Designing a minibinder against a UspA domain-containing protein

An aspartate on a target helix, facing arginines from the binder, was the most distinctive residue of this site. The target was a UspA domain-containing protein from Bacteriovoracales, possibly one domain of it, and the binder was a helical minibinder of 80 residues. All structures and changes in binding here were computed, not measured.

Target sequence: MKKIVLFSQLEEESLNQLKKIGTHMNVADFEFHLVHCHKIQVYMNELSLYSYPSEEQFEEMKKATDNILKQFANEMGLKHFHVHSFLDSDPKDRCSTFLEDIDANLCVVATRGKKGLDGVFESSFANHMNKYAPCDVLALRPAK

Starting binder: MKEQLEHLIPFLRFILDHAAKHPKDKHRRQFDEIMQLHRKAEELLDSADEGDDEGLRQVVALLKEVIKQIAAFRKDRRRN

The predicted pose of the binder on its target:
Amino acid sequence: MKKIVLFSQLEEESLNQLKKIGTHMNVADFEFHLVHCHKIQVYMNELSLYSYPSEEQFEEMKKATDNILKQFANEMGLKHFHVHSFLDSDPKDRCSTFLEDIDANLCVVATRGKKGLDGVFESSFANHMNKYAPCDVLALRPAK
Amino acid sequence: MKEQLEHLIPFLRFILDHAAKHPKDKHRRQFDEIMQLHRKAEELLDSADEGDDEGLRQVVALLKEVIKQIAAFRKDRRRN
Repeated sequence: MKKIVLFSQLEEESLNQLKKIGTHMNVADFEFHLVHCHKIQVYMNELSLYSYPSEEQFEEMKKATDNILKQFANEMGLKHFHVHSFLDSDPKDRCSTFLEDIDANLCVVATRGKKGLDGVFESSFANHMNKYAPCDVLALRPAK
Repeated sequence: MKEQLEHLIPFLRFILDHAAKHPKDKHRRQFDEIMQLHRKAEELLDSADEGDDEGLRQVVALLKEVIKQIAAFRKDRRRN
């Protein structure tokens, strides 16, 4: 069964974009991996030392994130899925490594049609995957 | 300070373990050097009391180097 990775934000807009995958394929035919990576900055100065989560806080974040991703997968009607949540200082690198780790066949990224700061961020992730992903990339446009 | 360093050390280890999940021989030495620095920082933090400003500054210096080398390691791997 081919493996498709869905890179997801945790907002309803991300779910609405990902639902478009069903217009391109029969979702029952694939093994899906829903992924969200929280960015945690790691740099050392006196002001930044106070922002790192404890192991307990990380576990709580992971549980909450996994529940959201499971809800998204169910609302998309996915039959075969796994959810993955990460904390990393470099989400683009972590997500690329994950694609390699599971031998993903396809990854799905969101692109922004809207101008602004959010659009720049989403384009940066999509551009990274287009350049460095070890698999094919499907870019989804904003939901109508 | 000491509490935040105790949170950062396992977080950096988690990042490093995933950055090197498939280390090739050409990157193994670089990975081992980072792990040695991380272990040294962890050991020094365990011996430093909250009021040991010099000991805690030494831990910070080691962790700054770990952070720098993790970024370099990831950059080097990306080019291969």

That aspartate, target Asp93, faced binder helix 3, which also lay against target Val42 and Met44. Binder helix 1 stretched from target Leu49 to Asp101. Every substitution was made in the binder, and each variant was built on and compared with the reference, the best design so far.

The first variant, p.Arg78Ser, replaced a helix 3 arginine that formed a salt bridge with target Asp93 and rested on Tyr132. If tested, it would be expected to come out behind the reference. It could not be placed reliably, perhaps because serine lacks arginine's charge and reach.

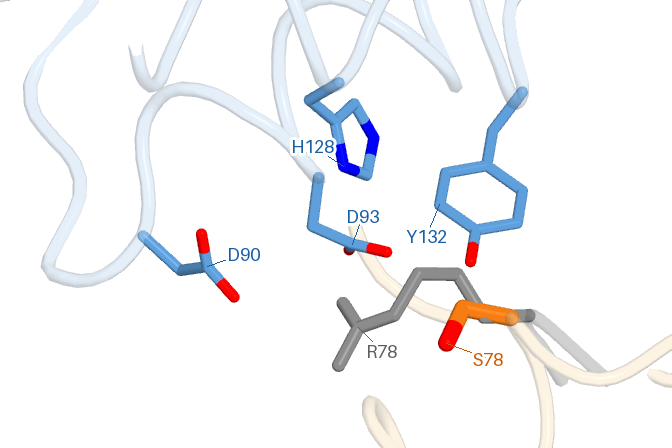
Binder p.Arg78Ser is shown with the old side chain gray, the new one orange, and target Asp93 and Tyr132 blue. These views use one predicted model apiece and draw its polar contacts as dashes; the text goes by what most predictions agree on, which may be fewer bonds.

Next, p.Met1His changed a terminal residue with no lasting contact, and p.Gln4Ser shortened a helix 1 residue lying against target Leu49. Per the modelling, the pair appeared neutral and was not kept. Binder Ser4 only grazed target Tyr50 and Tyr52. Binder Ile15 left target Asp88 while binder Arg77 engaged target Asp93 and Thr97, so losses and gains may have cancelled.

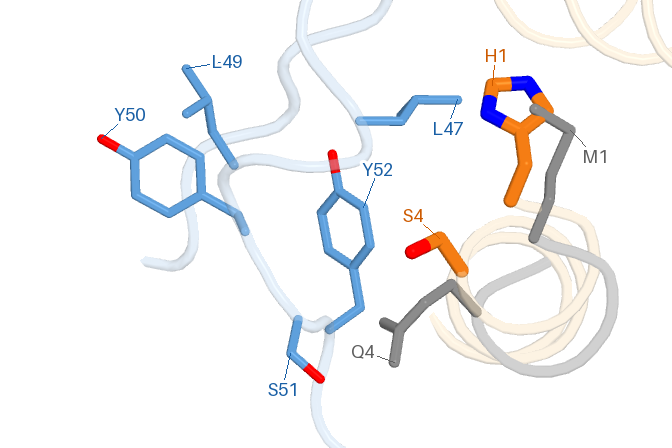
Binder p.Met1His and p.Gln4Ser are shown with target Leu49, Tyr50 and Tyr52.

The substitution p.His18Met replaced a helix 1 histidine hydrogen-bonded to target Arg94, while p.Arg78His replaced the arginine at target Asp93 and Tyr132. As a result, predicted affinity was lost. No dependable binding position emerged; a mostly neutral histidine may pair poorly with aspartate, but either change could have been responsible.

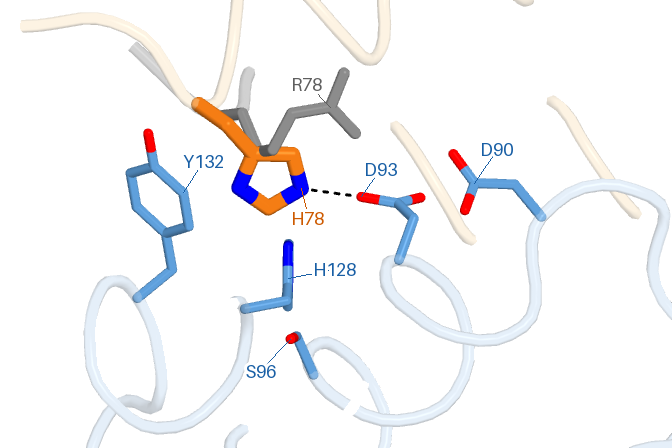
Binder p.Arg78His is shown with target Asp93 and Tyr132.

In helix 1, p.Leu5Ile altered a leucine that just brushed target Met44. With it, the binder likely ranked alongside the reference in predicted binding, and leucine stayed. The isoleucine found no consistent partner, although binder Arg77 again reached target Asp93 and Thr97. A conservative swap at the rim probably disturbed little.

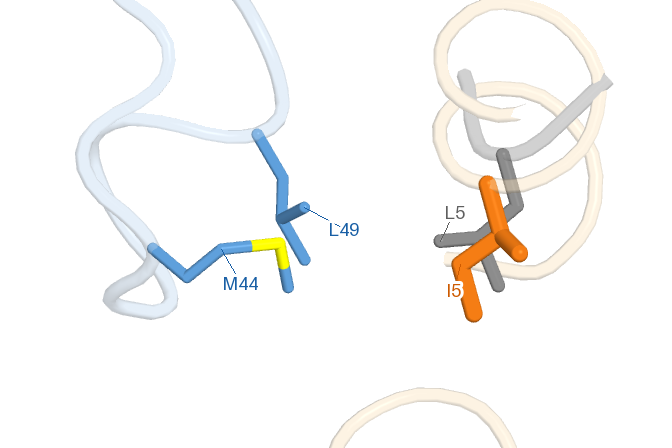
Binder p.Leu5Ile is shown with target Met44 and Leu49.

Further along helix 1, p.His7Trp enlarged a residue that skimmed target Tyr52 and Ser54. In predicted binding, a large advantage went to the variant, which became the reference. The tryptophan lay against target Ser54 and Glu55, and the binder shifted, its Leu8 trading target Met44 and Tyr52 for Leu49. The broad indole ring probably covered surface that histidine could not.

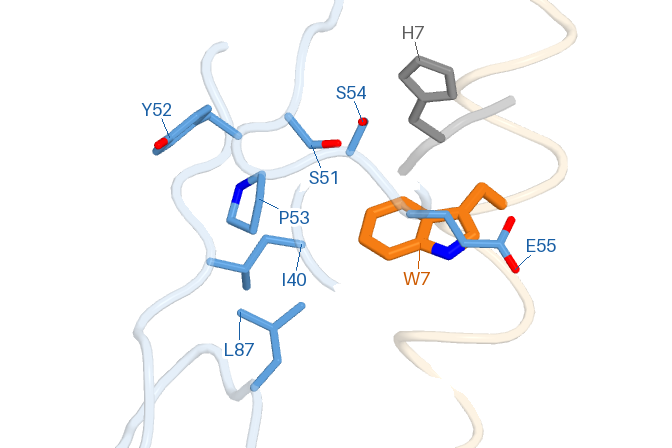
Binder p.His7Trp is shown with target Tyr52, Ser54 and Glu55.

In helix 3, p.Arg74Gln removed an arginine that bridged target Asp88 and Asp93 and hydrogen-bonded to Ser89, while p.Arg78Tyr removed another partner of Asp93. In a test, this pair would be expected to fall far behind the reference. Its placement was uncertain, plausibly because two positive charges facing an acidic patch were gone.

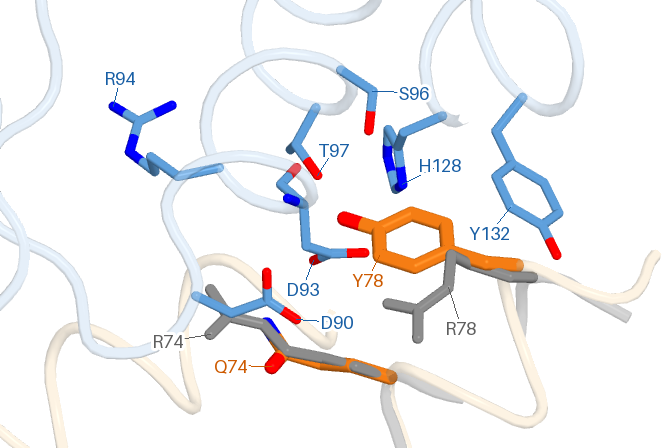
Binder p.Arg74Gln and p.Arg78Tyr are overlaid on the earlier pose beside target Asp93 and Tyr132.

Then p.His18Gln changed the contact with target Arg94, and p.Arg74Lys changed the link to target Asp88 and Asp93. According to the calculation, binding appeared severely compromised. No trustworthy complex was obtained, hinting that positive charge alone was insufficient, although the glutamine may also have contributed.

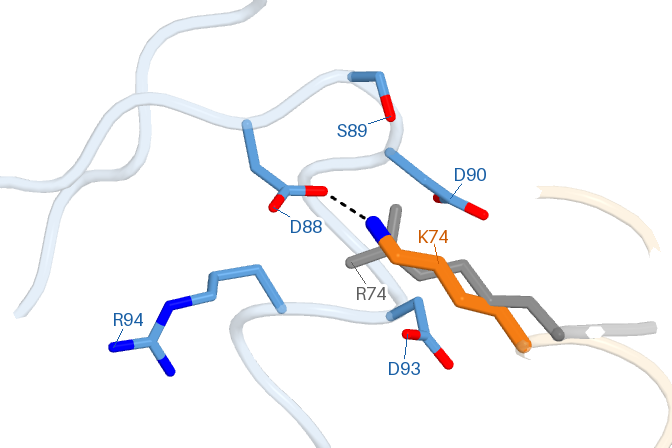
Binder p.Arg74Lys is shown with target Asp88, Ser89 and Asp93.

The substitution p.Phe11Met replaced a helix 1 ring resting on target Ile40 and Leu87, and p.Arg74Glu reversed the charge facing target Asp88 and Asp93. Much predicted affinity was lost as a result. The binder found no clear seat, and repulsion between carboxylates was a likely contributor.

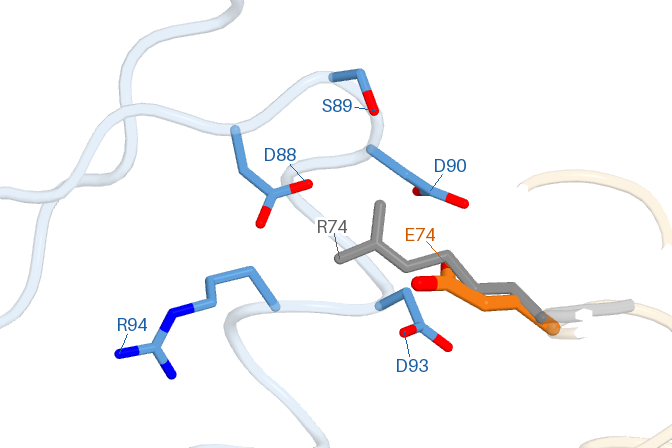
Binder p.Arg74Glu is overlaid on the earlier pose beside target Asp88 and Asp93.

Another variant combined p.Phe11Val, at target Ile40 and Leu87, with p.His18Phe, at target Arg94. With these, the binder was predicted to rank above the reference, and both were carried forward. Valine kept the same partners, while phenylalanine spread across target Arg94, Thr97, Phe98 and Asp101. Binder Gln4 gained hydrogen bonds to target Ser51, and binder Trp7 bonded to the backbone of target Pro53. The smaller valine may have let helix 1 settle, but neither change was tried alone.

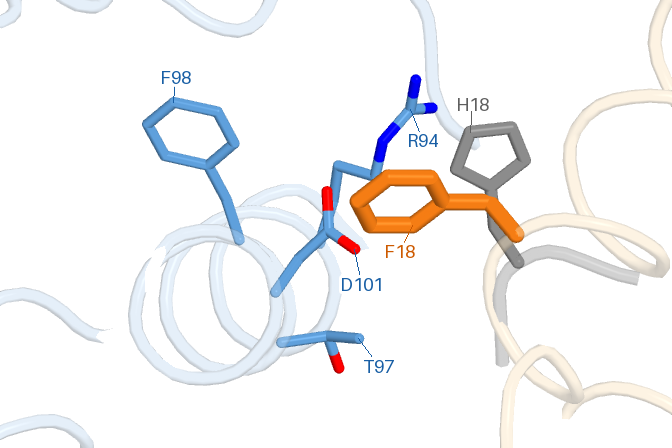
Binder p.His18Phe is shown with target Arg94, Thr97, Phe98 and Asp101.

Next, p.Met1Gln replaced a methionine now touching target Ser48, and p.Phe18His restored histidine where the ring spanned target Arg94 to Asp101. The advantage in computed binding went to the variant, which became the reference. Binder Gln1 grazed target Tyr50, and binder His18 touched only target Arg94. Those thinner contacts did not explain the gain, which may have come from helix 3: binder Leu63 and Lys64 reached target Leu49, and binder Ile67 reached target Met44.

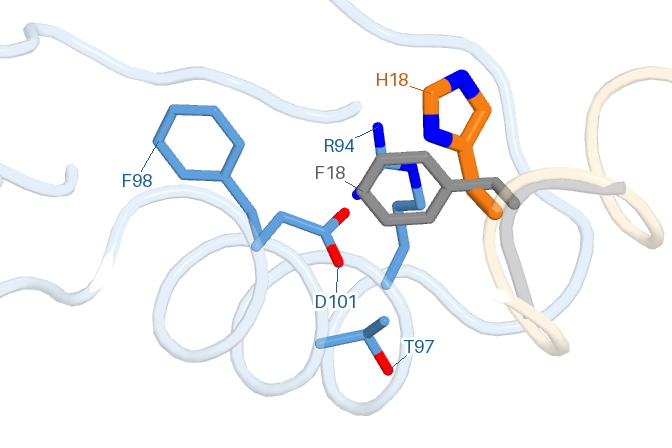
Binder p.Phe18His is shown with target Arg94, Thr97, Phe98 and Asp101.

The substitution p.Arg29Ala trimmed a helix 2 residue without a regular target partner, and p.Ile67Phe enlarged a helix 3 residue on target Val42 and Met44. If tested, they would be expected to finish level with the reference, so neither was kept. The ring held both partners and added target Ser89, but binder Gln4 lost its hydrogen bonds and binder Arg77 its salt bridge, possibly offsetting the extra packing.

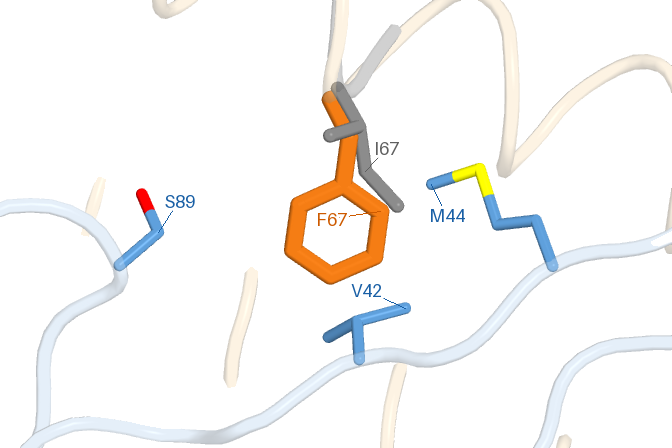
Binder p.Ile67Phe is shown with target Val42, Met44 and Ser89.

In helix 3, p.Val60Thr added a hydroxyl beside target Ser48, and p.Arg78Ala removed an arginine now bridging target Asp90 and Asp93. Per the modelling, the pair appeared to weaken binding. Threonine added contact with target Leu49, but alanine scarcely reached target Tyr132. The missing salt bridges were the likelier cause, consistent with the earlier serine.

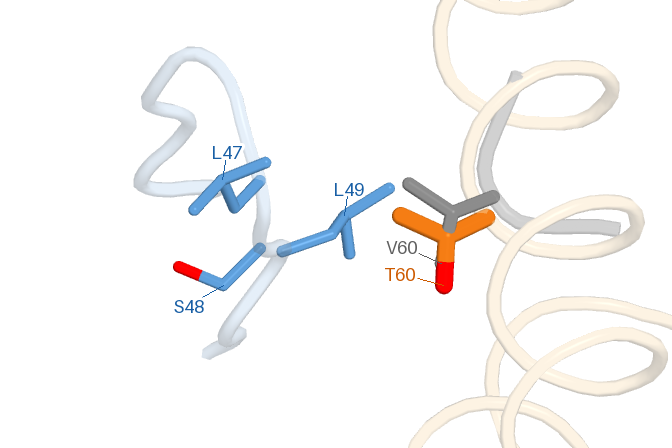
Binder p.Val60Thr is shown with target Ser48 and Leu49.

Then p.Trp7Lys replaced the ring contacting target Pro53, Ser54, Glu55, Phe58 and Leu87, while p.Arg78Leu replaced the partner of target Asp90 and Asp93. The result was a large loss of predicted affinity. Lysine held nothing consistently, and leucine lay on target His128 and Tyr132 without salt bridges. Both ends of the interface probably suffered.

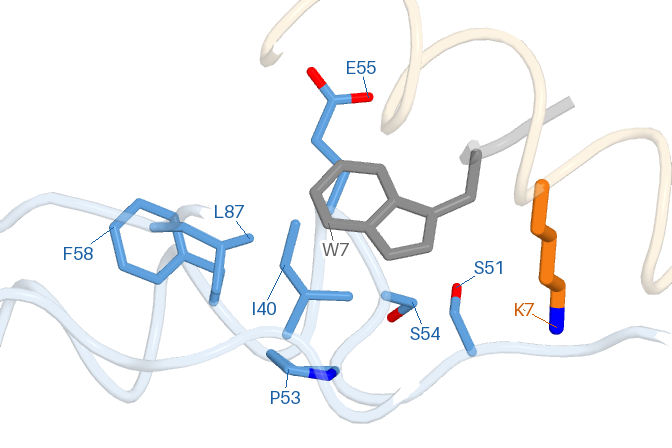
Binder p.Trp7Lys is shown with target Pro53, Ser54, Glu55 and Phe58.

The next variant joined p.Ile67Tyr, at target Val42 and Met44, to p.Arg74His, at target Asp88 and Asp93. With these, the binder was predicted to rank far below the reference. Its position could not be settled. Since a ring had been tolerated at binder position 67, losing the arginine seemed the more probable cause.

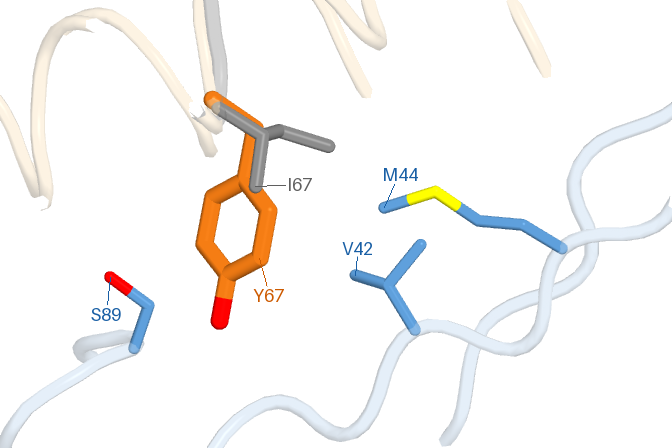
Binder p.Ile67Tyr is overlaid on the earlier pose beside target Val42 and Met44.

The same nonpolar contact and salt bridges were altered by p.Ile67Gln and p.Arg74Leu. In modelled binding, the reference held a large advantage. The binder sat differently, with its glutamine at target Ser48 and Leu49 and its leucine on target Val42. Without the arginine, the acidic patch may no longer have held helix 3 in register.

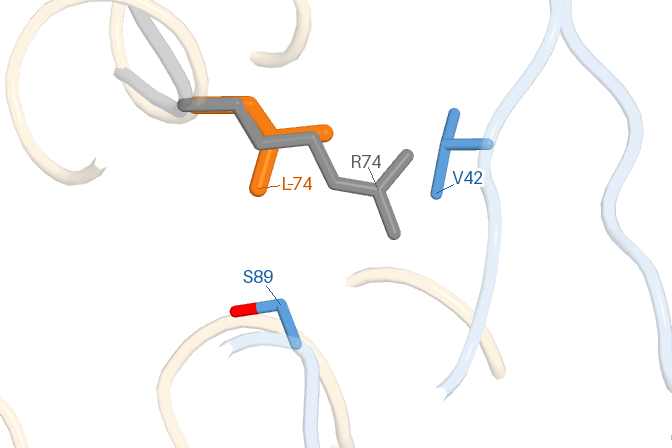
Binder p.Arg74Leu is shown with target Val42 and Ser89, with the old binder overlaid on the new pose.

In helix 1, p.Ile15Ala shortened a residue resting on target Asp88, while in helix 3 p.Arg74Gln neutralized that aspartate's salt-bridge partner. If tested, the pair would be expected to trail far behind the reference. No reliable arrangement emerged, perhaps because both helices lost their hold around target Asp88.

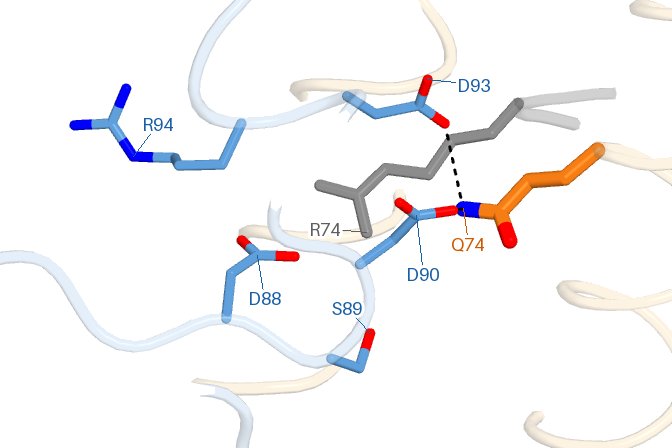
Binder p.Arg74Gln is shown with target Asp88, Ser89 and Asp93.

On its own, p.Arg74Lys replaced the arginine contacting target Asp88, Ser89, Asp90 and Asp93. Per the calculation, it appeared to compromise binding greatly. Lysine kept the salt bridges to target Asp88 and Asp93 but lost the Ser89 hydrogen bond and the Asp90 contact. This suggested that the site needed arginine's flat guanidinium group, which donates hydrogen bonds in several directions.

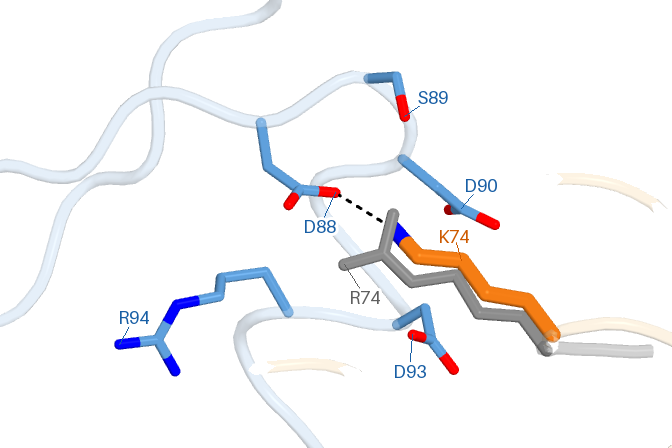
Binder p.Arg74Lys is shown with target Asp88, Ser89, Asp90 and Asp93.

The substitution p.Trp7Tyr changed the ring that bonded to the backbone of target Pro53 and covered Ser54, Glu55, Phe58 and Leu87. Predicted affinity fell sharply as a result. Tyrosine retained only target Ser54 and Glu55, and binder Val11 left target Ile40 and Leu87. The indole's size and its NH group probably both mattered.

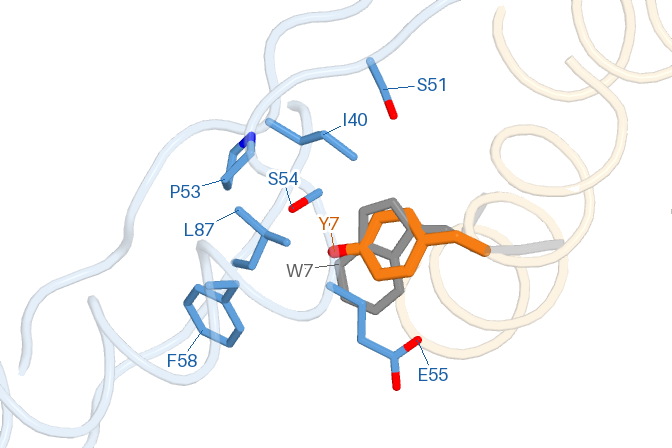
Binder p.Trp7Tyr is shown with target Pro53, Ser54, Glu55, Phe58 and Leu87.

The best design carried p.Met1Gln, p.His7Trp and p.Phe11Val. It was predicted to bind far better than the start, with a confidently modelled interface.

Final binder: QKEQLEWLIPVLRFILDHAAKHPKDKHRRQFDEIMQLHRKAEELLDSADEGDDEGLRQVVALLKEVIKQIAAFRKDRRRN

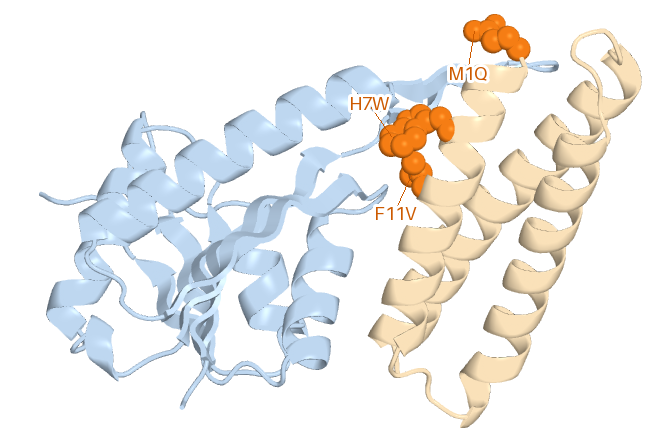
The final complex is shown with the target pale blue, the binder pale orange, and side chains that differ from the start as orange spheres.

Overall, the predictions favored a binder held at two patches. At the target's acidic patch of Asp88, Asp90 and Asp93, they favored arginine at binder positions 74 and 78, supported by Arg77. Around target Pro53 to Phe58, they favored tryptophan at binder position 7. Between these, they favored nonpolar packing, with binder Val11 on target Ile40 and Leu87, and isoleucine or phenylalanine at binder position 67 on target Val42 and Met44. Binder position 18 accepted histidine or phenylalanine, and the amino terminus seemed tolerant. The changes to avoid were removing the charge of binder Arg78 and replacing binder Arg74 or Trp7, even with relatives as close as lysine and tyrosine.